The target is a bacterial DUF1818 domain-containing protein.

Target sequence: MERLIKSGVGWRIGWNPHAAEYKGLIGTDDWAIELTEAELNEFCRLLAQLADTMKQLTAELMDEEKIACEAESDLLWMEVEGYPHEYSLRFILNTGRCAEGKWNASAIPGLLQAARMLKVF

Starting nanobody, numbered sequentially along the chain: QVQLVESGGGSVQAGGSLRLSCAASGRISSGYSFAWFRQAPGKERENVAVINGTGGIKYYAESVKGRFTISRDNAKNTVYLQMNSLKPEDTAVYYCAAANSSNKFGVSESYFDYWGQGTQVTVSS

Predicted complex (target, then binder):
Amino acid sequence: MERLIKSGVGWRIGWNPHAAEYKGLIGTDDWAIELTEAELNEFCRLLAQLADTMKQLTAELMDEEKIACEAESDLLWMEVEGYPHEYSLRFILNTGRCAEGKWNASAIPGLLQAARMLKVF
Amino acid sequence: QVQLVESGGGSVQAGGSLRLSCAASGRISSGYSFAWFRQAPGKERENVAVINGTGGIKYYAESVKGRFTISRDNAKNTVYLQMNSLKPEDTAVYYCAAANSSNKFGVSESYFDYWGQGTQVTVSS
Repeated sequence: MERLIKSGVGWRIGWNPHAAEYKGLIGTDDWAIELTEAELNEFCRLLAQLADTMKQLTAELMDEEKIACEAESDLLWMEVEGYPHEYSLRFILNTGRCAEGKWNASAIPGLLQAARMLKVF
Repeated sequence: QVQLVESGGGSVQAGGSLRLSCAASGRISSGYSFAWFRQAPGKERENVAVINGTGGIKYYAESVKGRFTISRDNAKNTVYLQMNSLKPEDTAVYYCAAANSSNKFGVSESYFDYWGQGTQVTVSS
């Protein structure tokens, strides 16, 4: 009941409350990275902030303008790059594990929707 | 009311670095966003970088991405622009700008209410 795995083409996100330390999972079809609860919460929060920022910039920018926005906390760094309604995502953990990953633009709508569902907590 | 004073401009050869500072005074809160704009001779003023009120979200124009870094020190009410790998095309008067951005994020000139006097940056080839 409480375990949750969501996926689509090019993305995965999961939550396992029964895991001892690494309750979160993010990735693509080809790779996945385990996250602590705090890291997963920050990933979802920063992704939503970046998506909201890109949406706001749609009104200020021409369709042909390529842009980049960054978000950072103590736990991770994230960047979206591309157009306000078609952009890729990169992240880097700022913790000692030094993990990083990237999602293609086609994965972002599904990943964002899934991450917002998890943000309920 | 907010007052902004830029410093750190000057002349440098291509490939060099400069760090601009913008000291903010007056009724500043953590909700204010800050931006750097620049205006080259004969050109319209353009956005270079924006940092939101908490410092957690940054925007960069494509022409400076990877070379410039915006940051802020809330204890000093100061915003910085670190400019690396400078090119002659970066030659301009650089302006610091501020807006109360609570829950909004913007990059256009009209979004910003307060402006500094500008500082000249000249990059020679």

All structures here are computed rather than measured, so every effect on binding is a prediction.

## Mutant 1: I57V, K104E

The starting nanobody is the first baseline. Its I57, in CDR2, packs against target A71, while K104, in CDR3, only grazes target Q56. With I57V and K104E, the modelled interface is essentially unchanged, and the baseline stays.

V57 lies against target Q49 and T53 instead, and E104 remains at the margin of Q56. Framework K65 now rests on target E81 but also approaches the like-charged R90. The weak contact at binder position 104 may explain why a charge reversal is tolerated.

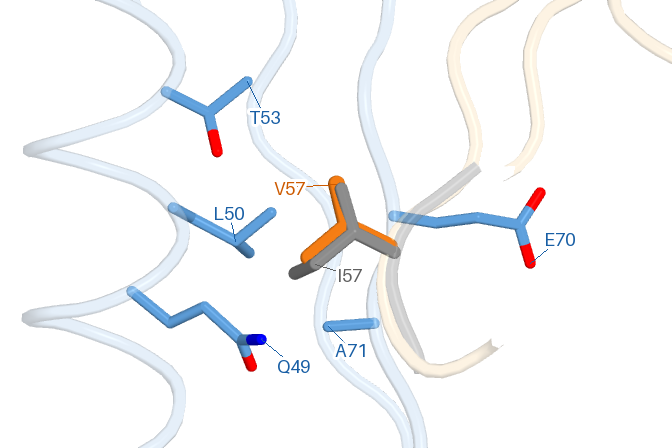
I57V beside target Q49, T53 and A71, with the old side chain gray, the new one orange and target residues blue. Throughout, dashed lines are the polar contacts of just the one model drawn; some don't hold up in repeat predictions, and the text doesn't count them.

## Mutant 2: G56I, F105G

G56 in CDR2 forms a backbone hydrogen bond with target E72. F105 in CDR3 packs on T53 and L57 of a target helix, and its backbone bonds to Q56. On introducing G56I and F105G, the modelled interface deteriorates.

No reliable pose emerges. Glycine removes the side chain that covered the helix, and isoleucine may crowd the backbone pairing, but the two effects cannot be separated.

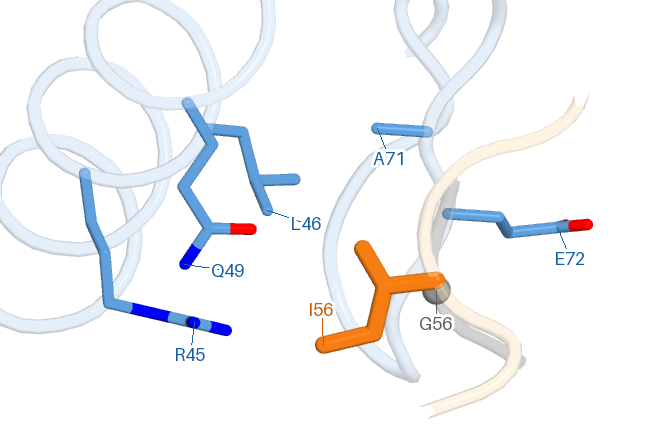
G56I with target Q49, A71 and E72.

## Mutant 3: G56R, F105K

G56R and F105K put positive charges at the same two binder sites, the backbone link to target E72 and the ring against T53 and L57. The modelled interface deteriorates sharply.

The placement of the nanobody is uncertain. A charged lysine is probably a poor neighbor for target L57, and arginine may demand room that glycine did not.

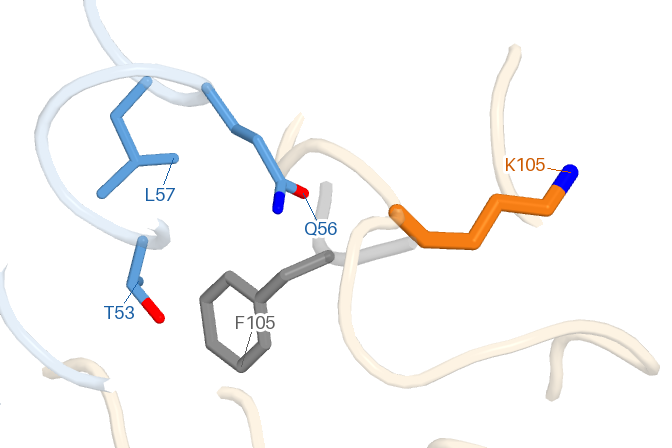
F105K, superimposed on the baseline pose, with target T53, Q56 and L57.

## Mutant 4: G56T, K104S, F105Y, V107S

This mutant combines G56T, K104S, F105Y and V107S. The first three alter the binder's contacts with target E72, Q56 and the T53/L57 patch, while V107 in CDR3 packs on target L57 and E60 and bonds to E60 through its backbone. A large deterioration of the modelled interface follows.

The complex has no dependable pose. Both CDR3 side chains that covered target L57 gain hydroxyl groups, which plausibly weakens nonpolar packing, although no single mutation can be blamed.

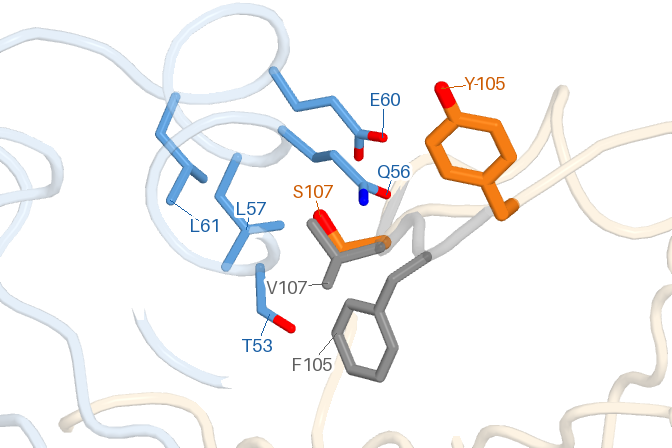
F105Y and V107S, overlaid on the baseline pose, near target T53, Q56, L57 and E60.

## Mutant 5: Y59W, F105L

Y59 in CDR2 sits on the target's hydrophobic L57, I67 and C69, and F105 shares the contact with L57. Y59W enlarges one side chain and F105L shrinks the other. Together they make the modelled interface deteriorate.

W59 keeps target L57 and C69 but loses I67. L105 retains T53 and the backbone bond to Q56 but misses L57. New packing of binder K104 on Q56 apparently does not compensate, suggesting that shape matters here as well as hydrophobicity.

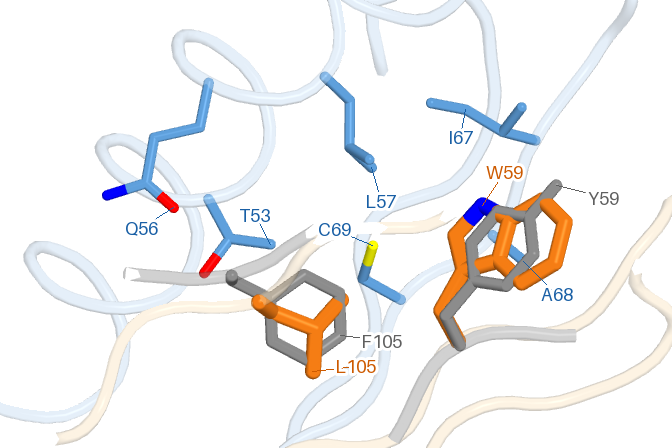
Y59W and F105L with target T53, L57, I67 and C69.

## Mutant 6: Y59E

Y59E alone replaces the binder's ring on target L57, I67 and C69 with a carboxylate. The modelled interface deteriorates markedly.

No convincing pose is found. The likely cost is stripping water from a charged group on a nonpolar patch that offers it no partner.

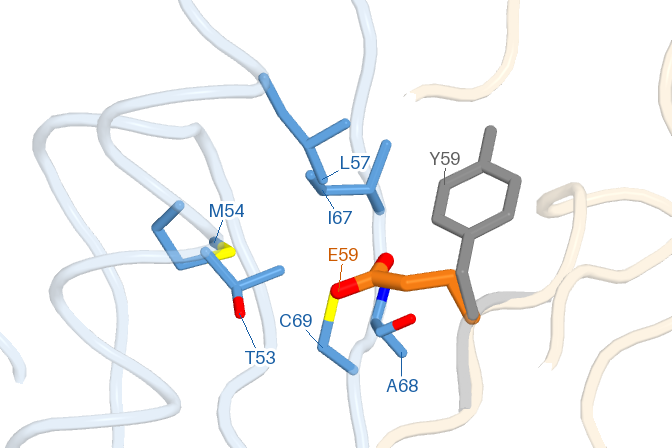
Y59E, placed on the baseline pose, with target L57, I67 and C69.

## Mutant 7: N103F, F105Y

In CDR3, N103 just brushes target Q56, whereas F105 rests on T53 and L57. With N103F and F105Y, the modelled interface deteriorates greatly.

The resulting arrangement is unreliable. The tyrosine hydroxyl may fit poorly against the helix, or the added phenylalanine may disturb the loop.

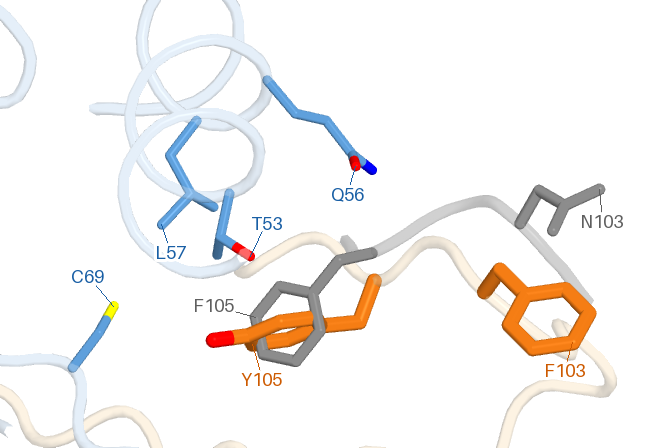
F105Y and N103F near target T53, Q56 and L57.

## Mutant 8: Y59D

Y59D puts a shorter acid in place of the tyrosine that covers target L57, I67 and C69. The result is a severe deterioration of the modelled interface.

Again the pose is unresolved. Two isolated substitutions now suggest that this patch disfavors negative charge at either side-chain length.

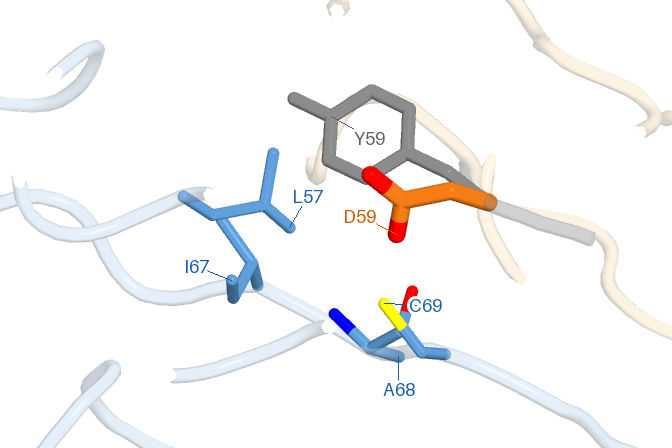
Y59D, superimposed on the baseline pose, with target L57, I67 and C69.

## Mutant 9: F34Y, G55N, I57V, G106R

The mutations are F34Y in CDR1, G55N and I57V in CDR2, and G106R in CDR3. F34 and G55 have no consistent target contact, I57 packs on target A71, and G106 scarcely reaches target E60. The modelled interface improves greatly, and all four enter the new baseline.

R106 packs against target E60 and forms a salt bridge with it. N55 meets target Q49, V57 meets Q49 and T53, and Y34 still makes no steady contact. Elsewhere, binder K58 and K65 gain packing on target E70 and E81, respectively, and binder E62 pairs its backbone with target K66. Charge complementarity and fuller coverage of the helix may both help, but no mutation is isolated.

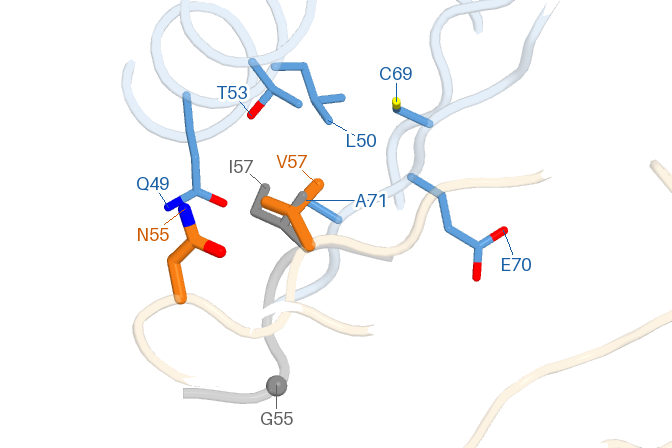
I57V and G55N with target Q49, T53 and A71.

## Mutant 10: N55D, K58N, Y59P, F105L

N55D, K58N, Y59P and F105L are introduced together. In the baseline, N55 touches target Q49, K58 packs on E70 and pairs with its backbone, and Y59 and F105 cover the hydrophobic surface around target L57. The modelled interface deteriorates steeply.

No trustworthy pose remains. Proline lacks a backbone NH and restricts chain geometry, so it may distort the binder segment that pairs with the target strand, although the other mutations could contribute.

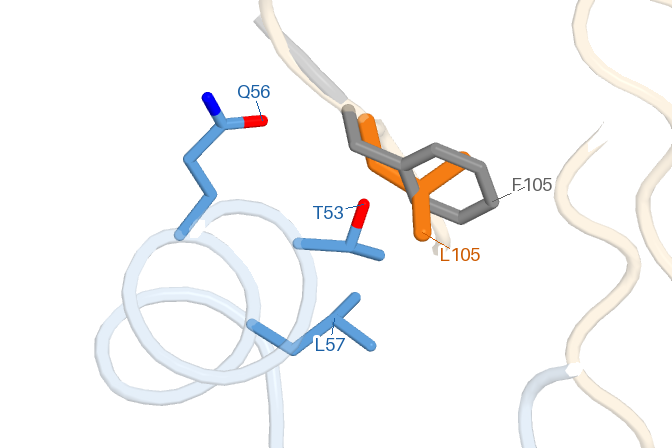
F105L, overlaid on the baseline pose, with target T53, Q56 and L57.

## Mutant 11: Y59N, F105I

Y59N and F105I remove both binder rings from target L57, the first of which also touches I67 and C69, and the second T53. Here the modelled interface deteriorates by a wide margin.

The nanobody adopts a different pose. N59 packs on target T53 and hydrogen-bonds to Q56, while I105 moves onto I67 and C69 and pairs with the backbone of A68 and E70. CDR3 thus takes the strand previously held by binder K58 and Y60, perhaps because the original packing no longer secures the orientation.

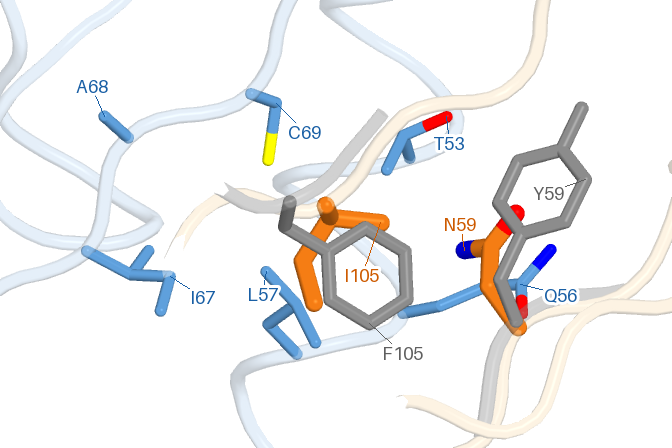
F105I and Y59N near target T53, Q56, I67 and C69, with the baseline binder laid onto the new pose.

## Mutant 12: K58Y, K104T, F105H, V107E

This mutant carries K58Y, K104T, F105H and V107E. Binder K58 holds target E70, K104 grazes Q56, F105 and V107 pack on L57, and the V107 backbone bonds to E60. The modelled interface undergoes a major deterioration.

The pose is indeterminate. Glutamate at binder position 107 could repel target E60, and both it and histidine bring polarity to the surface of L57.

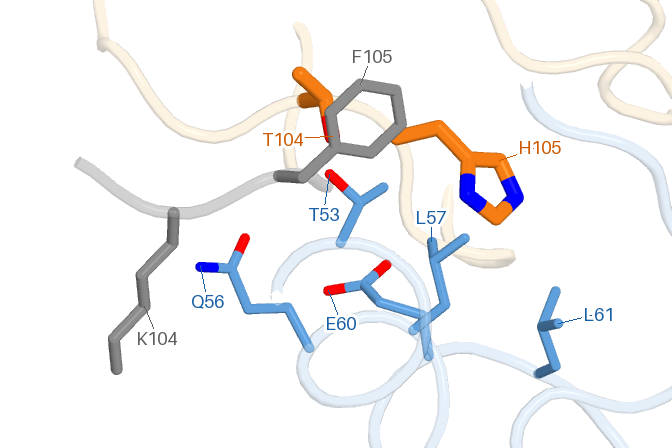
F105H and K104T, placed on the baseline pose, near target T53, Q56 and L57.

## Mutant 13: R106W

R106W replaces the binder arginine that packs on target E60 and forms a salt bridge with it. The modelled interface holds about level, and the baseline keeps arginine.

W106 hardly touches E60. Binder F105 also loses target L57, and S108 loses its hydrogen bond to E60. These losses do not explain the neutral outcome, which suggests that the salt bridge alone does not account for the gain in mutant 9.

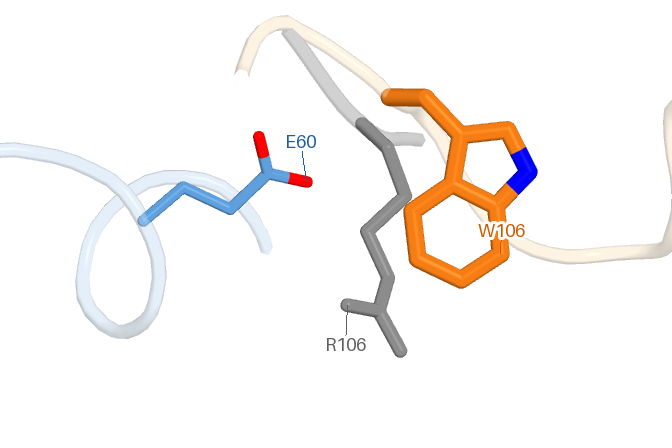
R106W beside target E60.

## Mutant 14: F105M

F105M exchanges the binder's ring on target T53 and L57 for a flexible, unbranched side chain. The modelled interface improves, and this mutant becomes the baseline.

M105 preserves both packing contacts and the backbone bond to target Q56, and binder K104 now packs on Q56. Methionine probably molds to the helix while remaining nonpolar, and it reaches target L57 where leucine in mutant 5 does not.

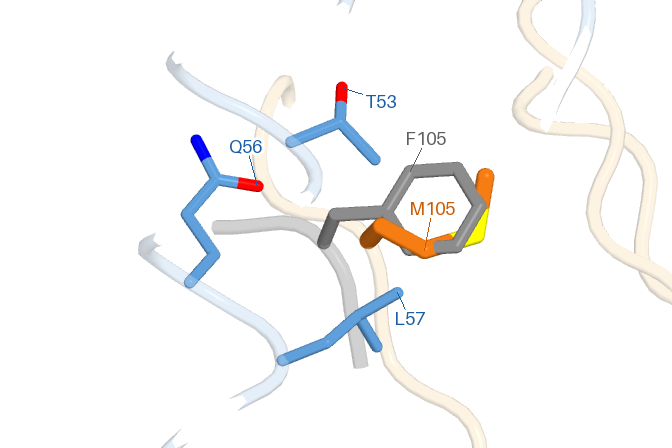
F105M with target T53, Q56 and L57.

## Mutant 15: Y59T, Y111N

Binder Y59 covers target L57, I67 and C69, whereas Y111 in CDR3 has no persistent contact. With Y59T and Y111N, the modelled interface improves, and both are carried forward.

T59 packs only on target I67, N111 hydrogen-bonds to target E60, and binder K104 loses its packing on Q56. Threonine is uncharged and suits extended backbones, so it may support strand pairing despite its smaller footprint. The gain could also come from N111, since neither mutation is tested alone.

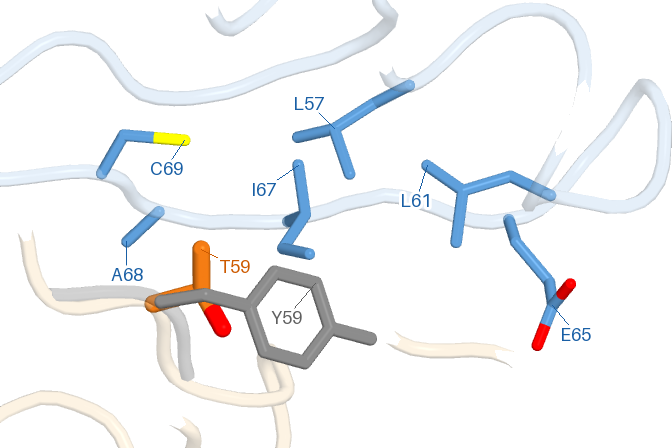
Y59T with target L57, I67 and C69.

## Final design and target preferences

Mutant 15 is the best design overall. Its modelled interface is confidently placed and greatly improved over the start, with F34Y, G55N, I57V, Y59T, F105M, G106R and Y111N.

Final sequence: QVQLVESGGGSVQAGGSLRLSCAASGRISSGYSYAWFRQAPGKERENVAVINGTNGVKTYAESVKGRFTISRDNAKNTVYLQMNSLKPEDTAVYYCAAANSSNKMRVSESNFDYWGQGTQVTVSS

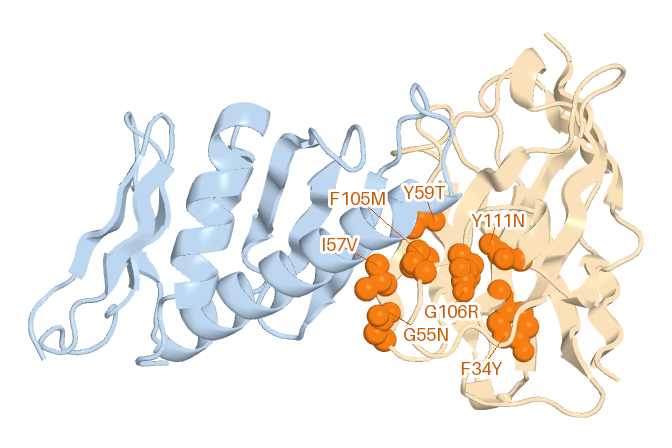
The final complex, with the target pale blue, the binder pale orange and side chains that differ from the start as orange spheres.

The predictions favor a binder that grips a target strand and helix together. On the strand, binder K58 and Y60 pair with the backbones of target E70 and A68, and T59 packs on I67. Binder position 59 accommodates tyrosine or, alongside N111, threonine. Framework charges add salt bridges, from K65 to target E79 and E81 and from E62 to target K66.

On the helix, binder V57 meets target Q49, while M105 and V107 give nonpolar cover to target L57. Methionine at position 105 is the only improvement traced to a single mutation. Target E60 receives hydrogen bonds from N111 and the backbones of V107 and S108, plus a salt bridge from R106 that appears dispensable.

The predictions most clearly disfavor acids at binder position 59. On the weaker evidence of combined mutations, they also argue against replacing G56, placing proline at 59, using glycine, polar or branched aliphatic residues at 105, and making 107 polar.